The target is the HigA family addiction module antidote protein, a bacterial protein.

Target sequence: MVRIPTHRQPTPPGEMLLEEFLLPMSITQRQLADAIHVPYQRINEIVNGRRGITPATALRLAKFFEVSPDFWMNLQLRWDLYQAQQSESHGLQNNKKQGACPHRQNSKWQFW

Starting antibody Fv, each chain numbered sequentially from its first residue: VH: QVQLVQSGAEVKKPGASVKVSCRASGYTFTNHGLHWVRQAPGQGLEWMGWSFPKDGRTNYTQKFQGRVTLTTDTSINTAYMELSRLRPDDTAVYYCARFRIYGDDDDDKNPWGQGTLVTVSS VL: QSVLTQPPSASGSPGQSVTISCTGTSNMTDFFVFLSWYQHHPGKAPKLMIYEVSKRPSGVPDRFSGSKSGNTASLTVSGLQAEDEADYYCNSLYKPYTWVFGGGTKLTVL

Predicted starting complex, target first:
């Protein structure tokens, strides 16, 4: 289950790519783009927060960095849900949670 | 001007430790991984690892199996490589270097330190 | 497991061309965007001659050139001069978090 931060902004996926991978490893955005066969502009927009990581891009990043594709997709999911939470906070207060059922464990699905 | 200046030569006995310093100037120290490379007599260049000064993360080859410790002190723009349990085959010239050759910005340099000879002999 | 393989030596007469190879395993071909060539004179720090397979840093003479074919990169030194006598190393990302050097090639100018 993906945990959604409620008190802090999660790390943007592009910031994770830049700060945790490219800068420590001495890799430029152009070198990465070339290595995973995508346009430089796509990597630049991801790093600058103007473009999200799609499943196709996540697969290429995962292959290159030898991490699971869900590492990148979970980063993007946490970011997108947090942003949606901030913009939808009024409407979400009106949604009801599903109540407990006497015949099952009280486990709640928390999508957001 | 971008510079990496290393500490002077060291002579050590087997079993000891050595700590080599690498002082950086002329660039934003925290924005770049710093790499360590050595060359033993008659051998080629061997990459040892990197440290990232912003948060102290490191990565290095398995060959050094917990014998190497890479640290940084951002208050004085200095990186350190400590190698413990020295053996005679650790005799080498040790270099620090910044491997980011060309980037999106003005950081297009590839500076190397001048090298530090570490001699390990009984 | 293989790494970057270079011939141990190469030689040429002044004015000739010499080519030094650097061969990785087939799974390294996608990392060759990270491939660089270093010149190393004894007693000095290594000097970058070629980066990203074929690009020259400012100040490197155009008689130094790089290329690749498949899993082999090549450094060519044309118009060979006495000062070109040195050790030459290829260097690349080996795994996403590590770097590797080739074994080095001693270039002798006859």
């Amino acid at each position: 289950m993906v945990r959604i931060p409620t008190h802090r902004q999660p790390t943007p996926p592009g910031e994770m790519l830049l700060e945790e991978f490219l800068l420590p490893m001495s890799i430029t955005q152009r070198q990465l783009a070339d290595a995973i066969h995508v346009p430089y502009q796509r990597i630049n927009e991801i790093v600058n927060g103007r473009r999200g990581i799609t499943p196709a891009t996540a697969l290429r990043l995962a292959k290159f960095f030898e991490v699971s594709p869900d590492f990148w997709m979970n980063l993007q999911l946490r970011w997108d849900l947090y942003q949606a939470q901030q913009s939808e906070s009024h409407g979400l207060q009106n949604n009801k949670k599903q109540g407990a059922c006497p015949h099952r464990q009280n486990s709640k699905w928390q999508f957001w | 001007q971008v510079q990496l200046v290393q500490s002077g030569a060291e002579v050590k006995k087997p079993g000891a430790s050595v700590k080599v310093s690498c002082r950086a100037s002329g660039y934003t120290f925290t924005n770049h991984g710093l790499h360590w490379v050595r060359q033993a007599p008659g051998q080629g260049l061997e990459w040892m690892g990197w440290s990232f000064p912003k948060d102290g993360r490191t990565n290095y080859t398995q060959k050094f199996q917990g014998r190497v410790t890479l640290t940084t002190d951002t208050s004085i723009n200095t990186a350190y490589m400590e190698l413990s349990r020295l053996r005679p085959d650790d005799t080498a010239v040790y270099y620090c270097a910044r491997f980011r050759i060309y980037g999106d910005d003005d950081d297009d340099k590839n500076p190397w330190g001048q090298g530090t000879l570490v001699t390990v002999s009984s | 497991q293989s790494v970057l393989t270079q011939p141990p030596s190469a030689s040429g007469s002044p004015g000739q061309s010499v080519t030094i190879s650097c061969t990785g395993t087939s799974n390294m071909t996608d990392f060759f965007v990270f491939l660089s060539w270093y010149q190393h004179h004894p007693g000095k720090a290594p000097k970058l001659m070629i980066y990203e397979v074929s690009k020259r840093p400012s100040g490197v003479p155009d008689r130094f050139s790089g290329s690749k074919s498949g899993n082999t990169a090549s450094l060519t030194v044309s118009g060979l001069q006495a000062e070109d006598e040195a050790d030459y190393y290829c260097n690349s990302l080996y795994k996403p978090y590590t770097w590797v050097f080739g074994g080095g090639t001693k270039l002798t100018v006859l």

Every structure and every effect on binding described here is a reasonable guess from computation, not a laboratory measurement.

The first mutant carries the light-chain substitution Phe34Ile. Phe34 sits in CDR-L1, where its ring lies against target residues Ile27, Gln31, Ala35 and Phe64. Predicted binding is reduced, and the parent sequence stays as it was. The model gives no dependable placement for the isoleucine. A likely reason is that isoleucine, though hydrophobic, lacks the flat aromatic face that phenylalanine offers this mixed surface.

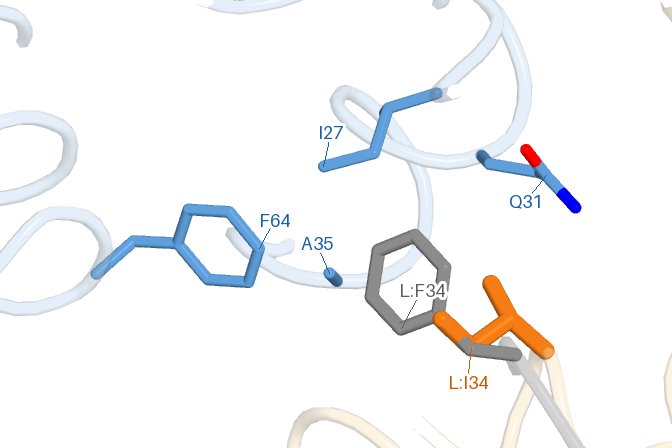
Light-chain Phe34Ile laid onto the earlier design's pose, with the old side chain in gray, the new one in orange and target residues Ile27, Gln31, Ala35 and Phe64 in blue. Only one of the repeated predictions is pictured each time, with dashes for its possible hydrogen bonds; a bond that most other predictions lack is treated as absent in the text.

Next door in CDR-L1, the second mutant tests light-chain Val33Tyr. The valine is a small hydrophobic residue in contact with target Gln31, Asp34 and Ala35. The mutant underperforms the parent sequence in silico, so valine remains. The tyrosine's position is not modelled with confidence; its much greater bulk may be hard to fit where valine was.

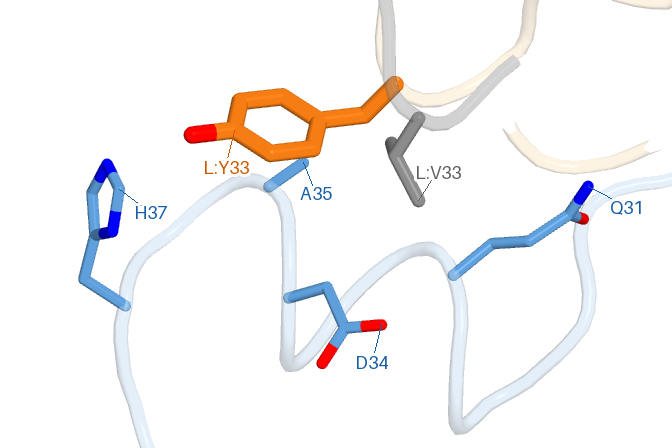
Light-chain Val33Tyr near target residues Gln31, Asp34, Ala35 and His37.

The third mutant combines heavy-chain Phe52Ser with light-chain Asp30Glu. Phe52, in CDR-H2, rests against target Leu23 and Pro24, while Asp30, in CDR-L1, only grazes Ala35 and His37. The pair is disfavored by the calculation and is not kept. Neither new side chain is placed reliably. Serine is too small and polar to replace the phenylalanine's hydrophobic contact, which may matter here, but the double mutant cannot show how the loss divides between the two changes.

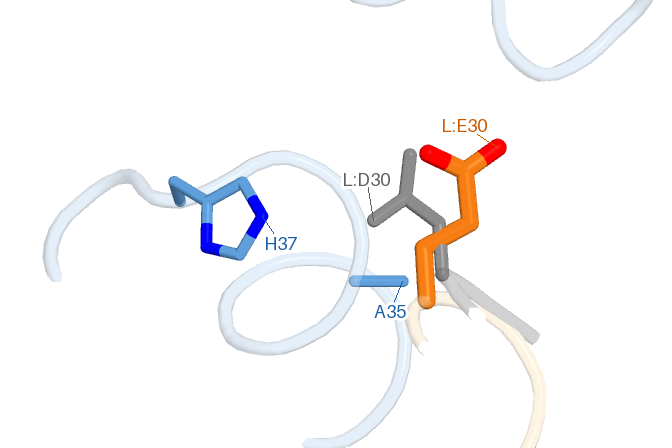
Light-chain Asp30Glu near target residues Ala35 and His37.

The fourth mutant carries light-chain Pro96Arg in CDR-L3. Pro96 is compact and touches target Phe64, Phe65 and Glu66. On paper, an arginine could pair with the acidic Glu66. The calculation gives a predicted loss, however, and proline is retained. No trustworthy position emerges for the arginine, so the hoped-for charge pairing is not seen. The side chain may simply be too large for the space.

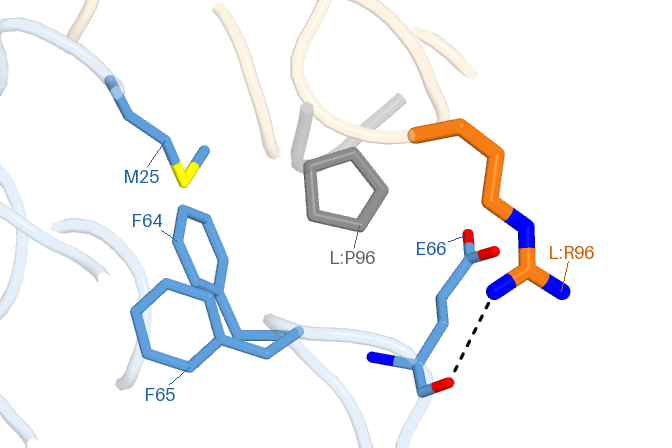
Light-chain Pro96Arg near target residues Met25, Phe64, Phe65 and Glu66.

Attention moves to CDR-H2 with heavy-chain Asp55Asn. In the parent sequence, Asp55 lies close to target Glu20, so two negative charges face each other. Predicted binding is greatly improved, and the mutant becomes the new parent sequence. Asn55 now hydrogen-bonds to Glu20, and neighboring heavy-chain Lys54 gains contact with Glu19, although heavy-chain Arg57 gives up a hydrogen bond to the Glu19 backbone. The natural inference is that the neutral amide removes a repulsion while remaining polar enough to bond.

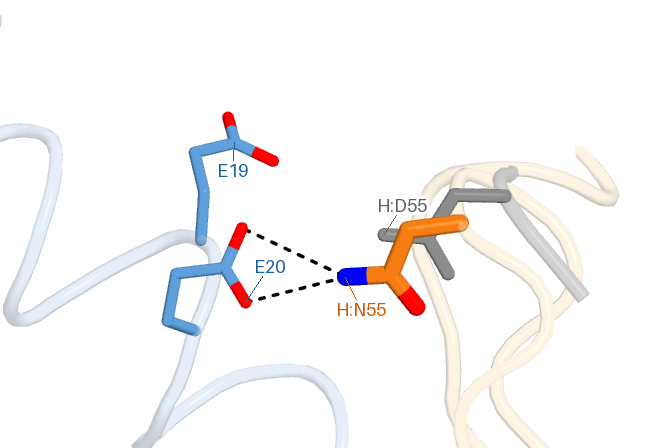
Heavy-chain Asp55Asn near target residues Glu19 and Glu20.

The next mutant revisits heavy-chain position 52, this time alone, with Phe52Asn. The phenylalanine still covers target Leu23 and Pro24. Here the modelled interface deteriorates sharply, and the substitution is dropped. The asparagine has no well-defined placement. A small polar side chain probably cannot make up for the hydrophobic surface lost beside leucine and proline, a reading that also suits the earlier serine mutant.

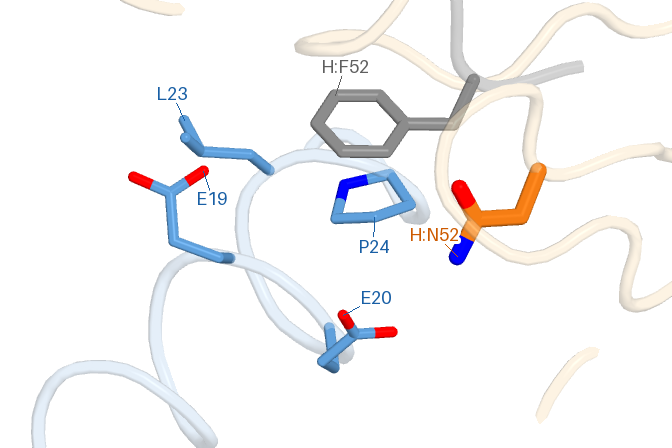
Heavy-chain Phe52Asn near target residues Glu19, Glu20, Leu23 and Pro24.

In CDR-H3, heavy-chain Ile101Gly removes a whole side chain. Ile101 makes only marginal contact with target Thr28. Predicted binding is essentially unchanged, and the parent sequence keeps its isoleucine. Gly101 sits lightly near Ser26 and Thr28. Since the isoleucine was contributing little contact, its removal plausibly costs little.

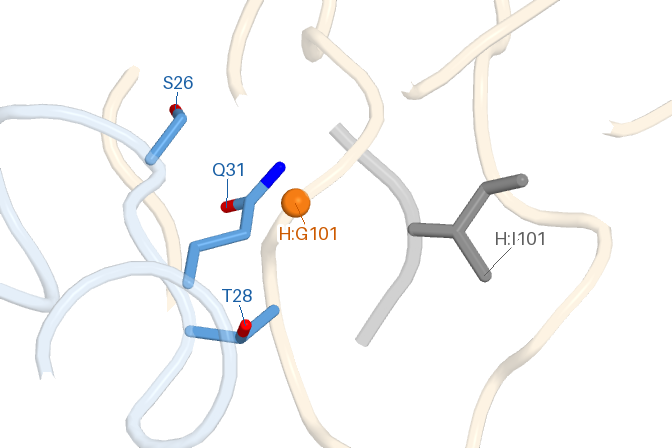
Heavy-chain Ile101Gly, with the old binder laid onto the new pose, near target residues Ser26, Thr28 and Gln31.

Another double mutant joins heavy-chain Gly103Asp, in CDR-H3, to light-chain Phe31Tyr, in CDR-L1. Gly103 has no steady contact with the target, whereas Phe31 lies against target Phe64. The pair outperforms the parent sequence in silico and replaces it. Asp103 still finds no steady partner, and Tyr31 keeps the contact with Phe64, as expected when one aromatic ring replaces another. Elsewhere, light-chain Leu93 reaches Ile27 and light-chain Trp99 reaches Ser26. The gain belongs to the pair; nothing here separates the two contributions.

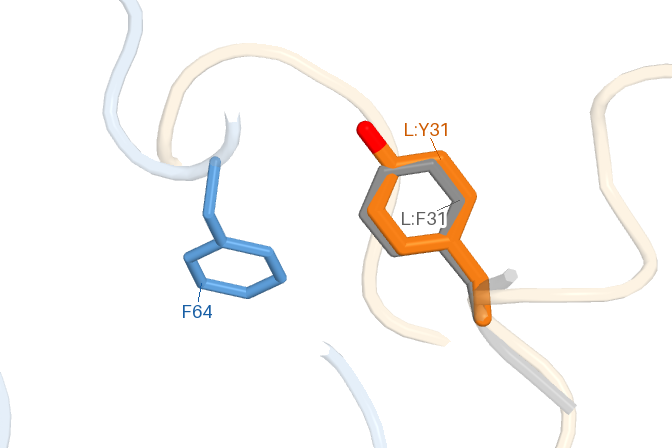
Light-chain Phe31Tyr near target residue Phe64.

Light-chain position 33 returns with Val33Phe. In the current parent sequence, Val33 contacts target Gln31 and Asp34. Predicted binding falls by a large margin, and valine stays. Yet Phe33 keeps both contacts, light-chain Asp30 gains a salt bridge with Lys63, and light-chain Tyr31 gains hydrogen bonds to Glu66 and the Phe64 backbone; only the contact between Trp99 and Ser26 disappears. The contact list therefore does not explain the drop. Excess bulk, as with tyrosine here, is a possible cause.

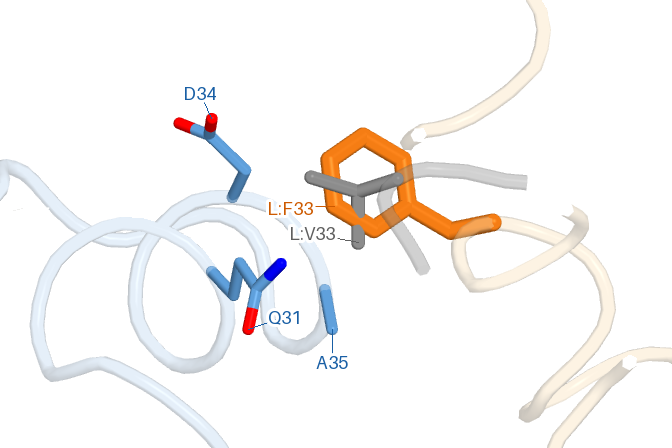
Light-chain Val33Phe near target residues Gln31, Asp34 and Ala35.

Light-chain Phe34Tyr asks whether its neighbor tolerates a hydroxyl group. Phe34 contacts target Ile27, Gln31, Ala35 and Phe64, as before. The calculation strongly disfavors the mutant, and phenylalanine is kept. The new tyrosine is not placed with confidence. Its added polar group may be unwelcome in largely hydrophobic surroundings; isoleucine failed differently, by lacking the ring.

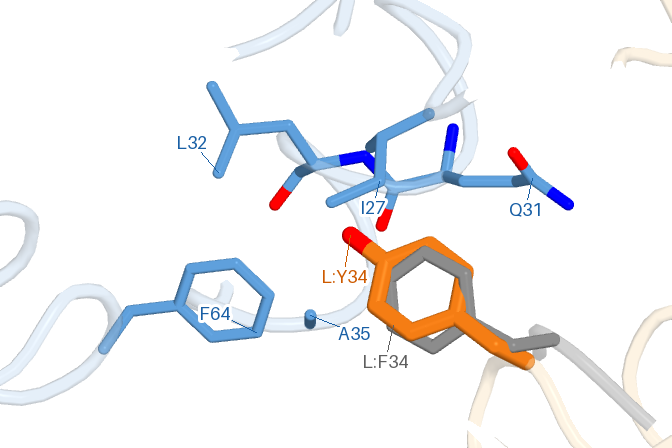
Light-chain Phe34Tyr near target residues Ile27, Gln31, Leu32, Ala35 and Phe64.

The following mutant carries light-chain Pro96Tyr. Pro96 now has only a slight contact with target Glu66. Predicted binding is reduced, leaving proline in place. Tyr96 makes the same slight contact, heavy-chain Asp103 gains a hydrogen bond to the Gln29 backbone, and heavy-chain Arg57 loses its packing against Glu20. As with arginine, the larger side chain brings no visible benefit at its own position.

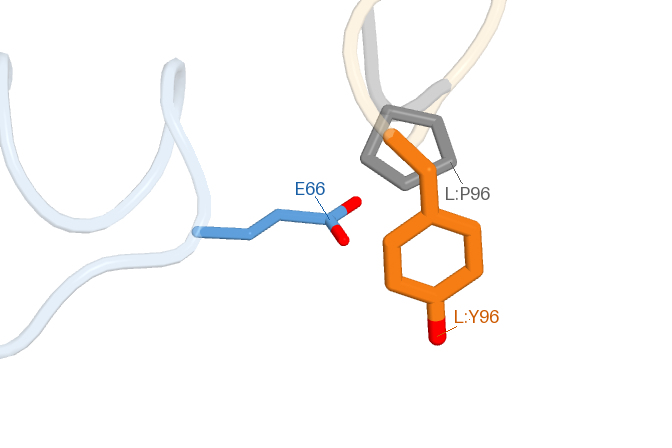
Light-chain Pro96Tyr near target residue Glu66.

Two heavy-chain substitutions come next, Asn31Gly/Lys54Arg. Asn31, in CDR-H1, lightly touches target Leu23; Lys54, in CDR-H2, contacts Glu19 and forms a salt bridge with it. The calculation sees practically no difference, and the parent sequence is not replaced. Gly31 keeps its light touch, Arg54 keeps the salt bridge, and Asn55 gains a hydrogen bond to the Glu19 backbone. Preserving the positive charge at position 54 probably accounts for much of this neutrality.

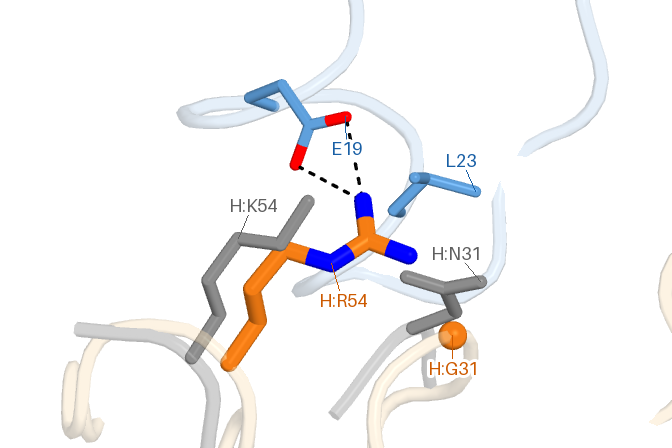
Heavy-chain Asn31Gly/Lys54Arg near target residues Glu19 and Leu23.

Heavy-chain Ile101Gly is now tried again, in a parent sequence that also contains Asp103 and light-chain Tyr31. This time Ile101 rests on target Ser26. Predicted binding is improved, and the mutant becomes the parent sequence. Gly101 lies lightly against Ser26, Ile27, Thr28 and Gln31. Heavy-chain Tyr102 gains packing against Leu23 and a hydrogen bond to its backbone, while Asn55 bonds to the Glu19 backbone. In exchange, heavy-chain Gly33 loses its backbone-to-backbone bond with Leu23, and light-chain Leu93 loses Ile27. Removing the side chain may let the loop settle differently, but why the background matters remains unresolved.

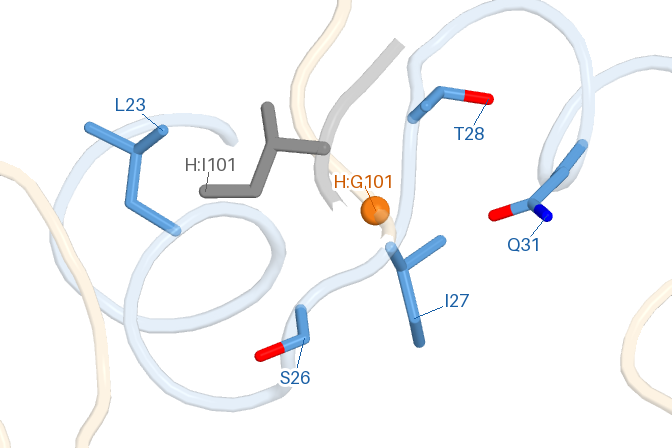
Heavy-chain Ile101Gly near target residues Leu23, Ser26, Ile27, Thr28 and Gln31.

Heavy-chain Asn55Asp reverses an earlier substitution. Asn55 hydrogen-bonds to target Glu20 and to the Glu19 backbone. The mutant underperforms the parent sequence in silico, so asparagine stays. Asp55 again sits near Glu20 with the same charge, and Lys54 loses its packing against Glu19, though Arg57 regains a bond to the Glu19 backbone. Repulsion between acids is again the simplest explanation.

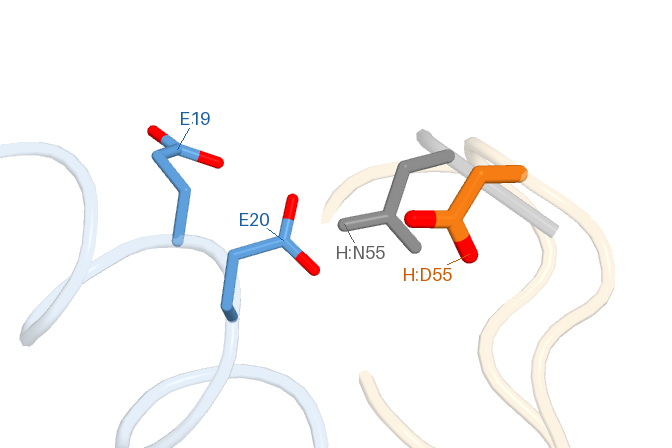
Heavy-chain Asn55Asp near target residues Glu19 and Glu20.

Heavy-chain Asp108Tyr changes a CDR-H3 residue with no steady target contact. Even so, there is a predicted loss, and aspartate is retained. Tyr108 makes no steady contact either. The changes are elsewhere: Asn55 loses its bond to the Glu19 backbone and Tyr102 loses those to Ser26 and the Leu23 backbone, while Gly33 regains its bond with Leu23. An indirect effect on the loop is plausible, though not demonstrated.

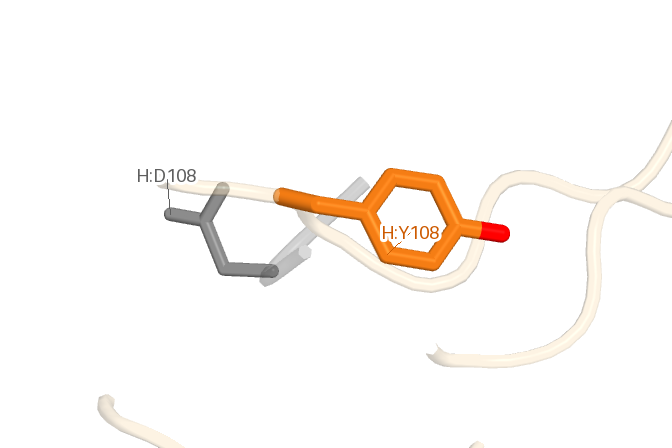
Heavy-chain Asp108Tyr, with no target residue close enough to be drawn.

The next mutant is heavy-chain Tyr102Asp. Tyr102 packs against target Leu23 and Ser26 and hydrogen-bonds to Ser26 and the Leu23 backbone. Despite all those contacts, predicted binding is about the same, and the parent sequence stands. Asp102 only brushes Thr28, and Leu93 loses Met25. Meanwhile Gly33 regains its bond with Leu23, and Asp103 bonds to the backbones of Gln29 and Arg30. These new polar contacts may offset the lost ones.

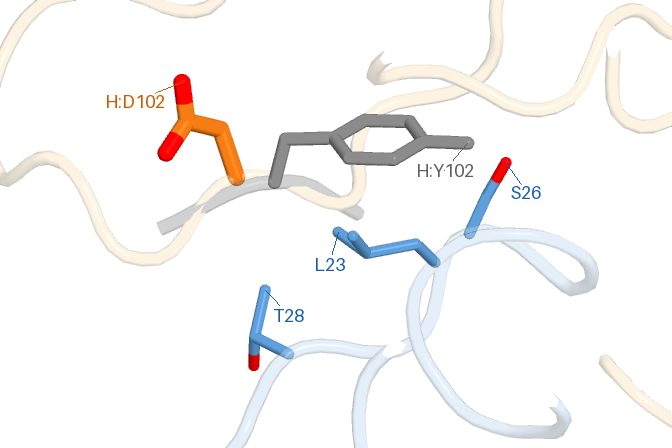
Heavy-chain Tyr102Asp near target residues Leu23, Ser26 and Thr28.

The best design overall is thus the Ile101Gly mutant in its second background. It carries heavy-chain Asp55Asn, Ile101Gly and Gly103Asp with light-chain Phe31Tyr, and its predicted binding is far better than the starting design's, with moderate confidence in the modelled interface.

Final design, heavy and light chains: VH: QVQLVQSGAEVKKPGASVKVSCRASGYTFTNHGLHWVRQAPGQGLEWMGWSFPKNGRTNYTQKFQGRVTLTTDTSINTAYMELSRLRPDDTAVYYCARFRGYDDDDDDKNPWGQGTLVTVSS VL: QSVLTQPPSASGSPGQSVTISCTGTSNMTDYFVFLSWYQHHPGKAPKLMIYEVSKRPSGVPDRFSGSKSGNTASLTVSGLQAEDEADYYCNSLYKPYTWVFGGGTKLTVL

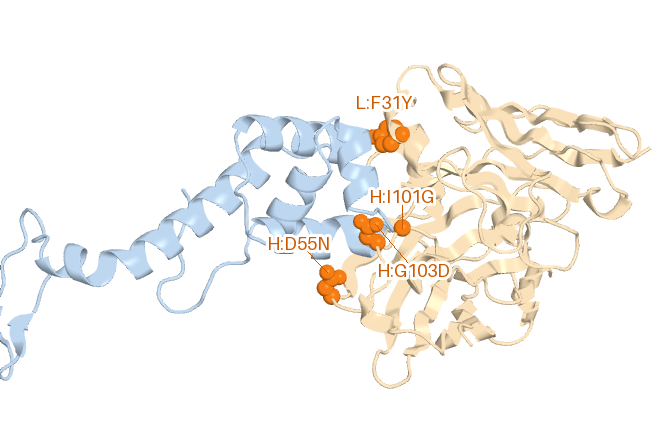
The whole final complex, with the target in pale blue, the binder in pale orange and the side chains that differ from the start as orange spheres.

Taken together, the predictions favor a binder that meets this target with hydrophobic side chains at its center and matched charge at its acidic edge. Light-chain position 34 wants phenylalanine: both the ring and the absence of a hydroxyl seem to count. Heavy-chain position 52 also favors phenylalanine, against Leu23 and Pro24; small polar replacements are best avoided, though the serine evidence comes from a double mutant. Light-chain positions 33 and 96 favor the compact valine and proline over every larger residue tried.

Near Glu19 and Glu20, the predictions favor a neutral, hydrogen-bonding asparagine at heavy-chain position 55 and a positive charge at position 54, where lysine and arginine look interchangeable, although arginine was tested only alongside Asn31Gly. An acid at position 55 is best avoided. In CDR-H3, glycine at position 101 helps in one background and is neutral in another, position 102 tolerates either tyrosine or aspartate, and Asp108 is better kept despite touching nothing. The benefit of Asp103 and light-chain Tyr31 is established only for the pair. Other modelled contacts, such as those of heavy-chain Trp50 and light-chain Tyr97, were never varied, so their importance remains an open question.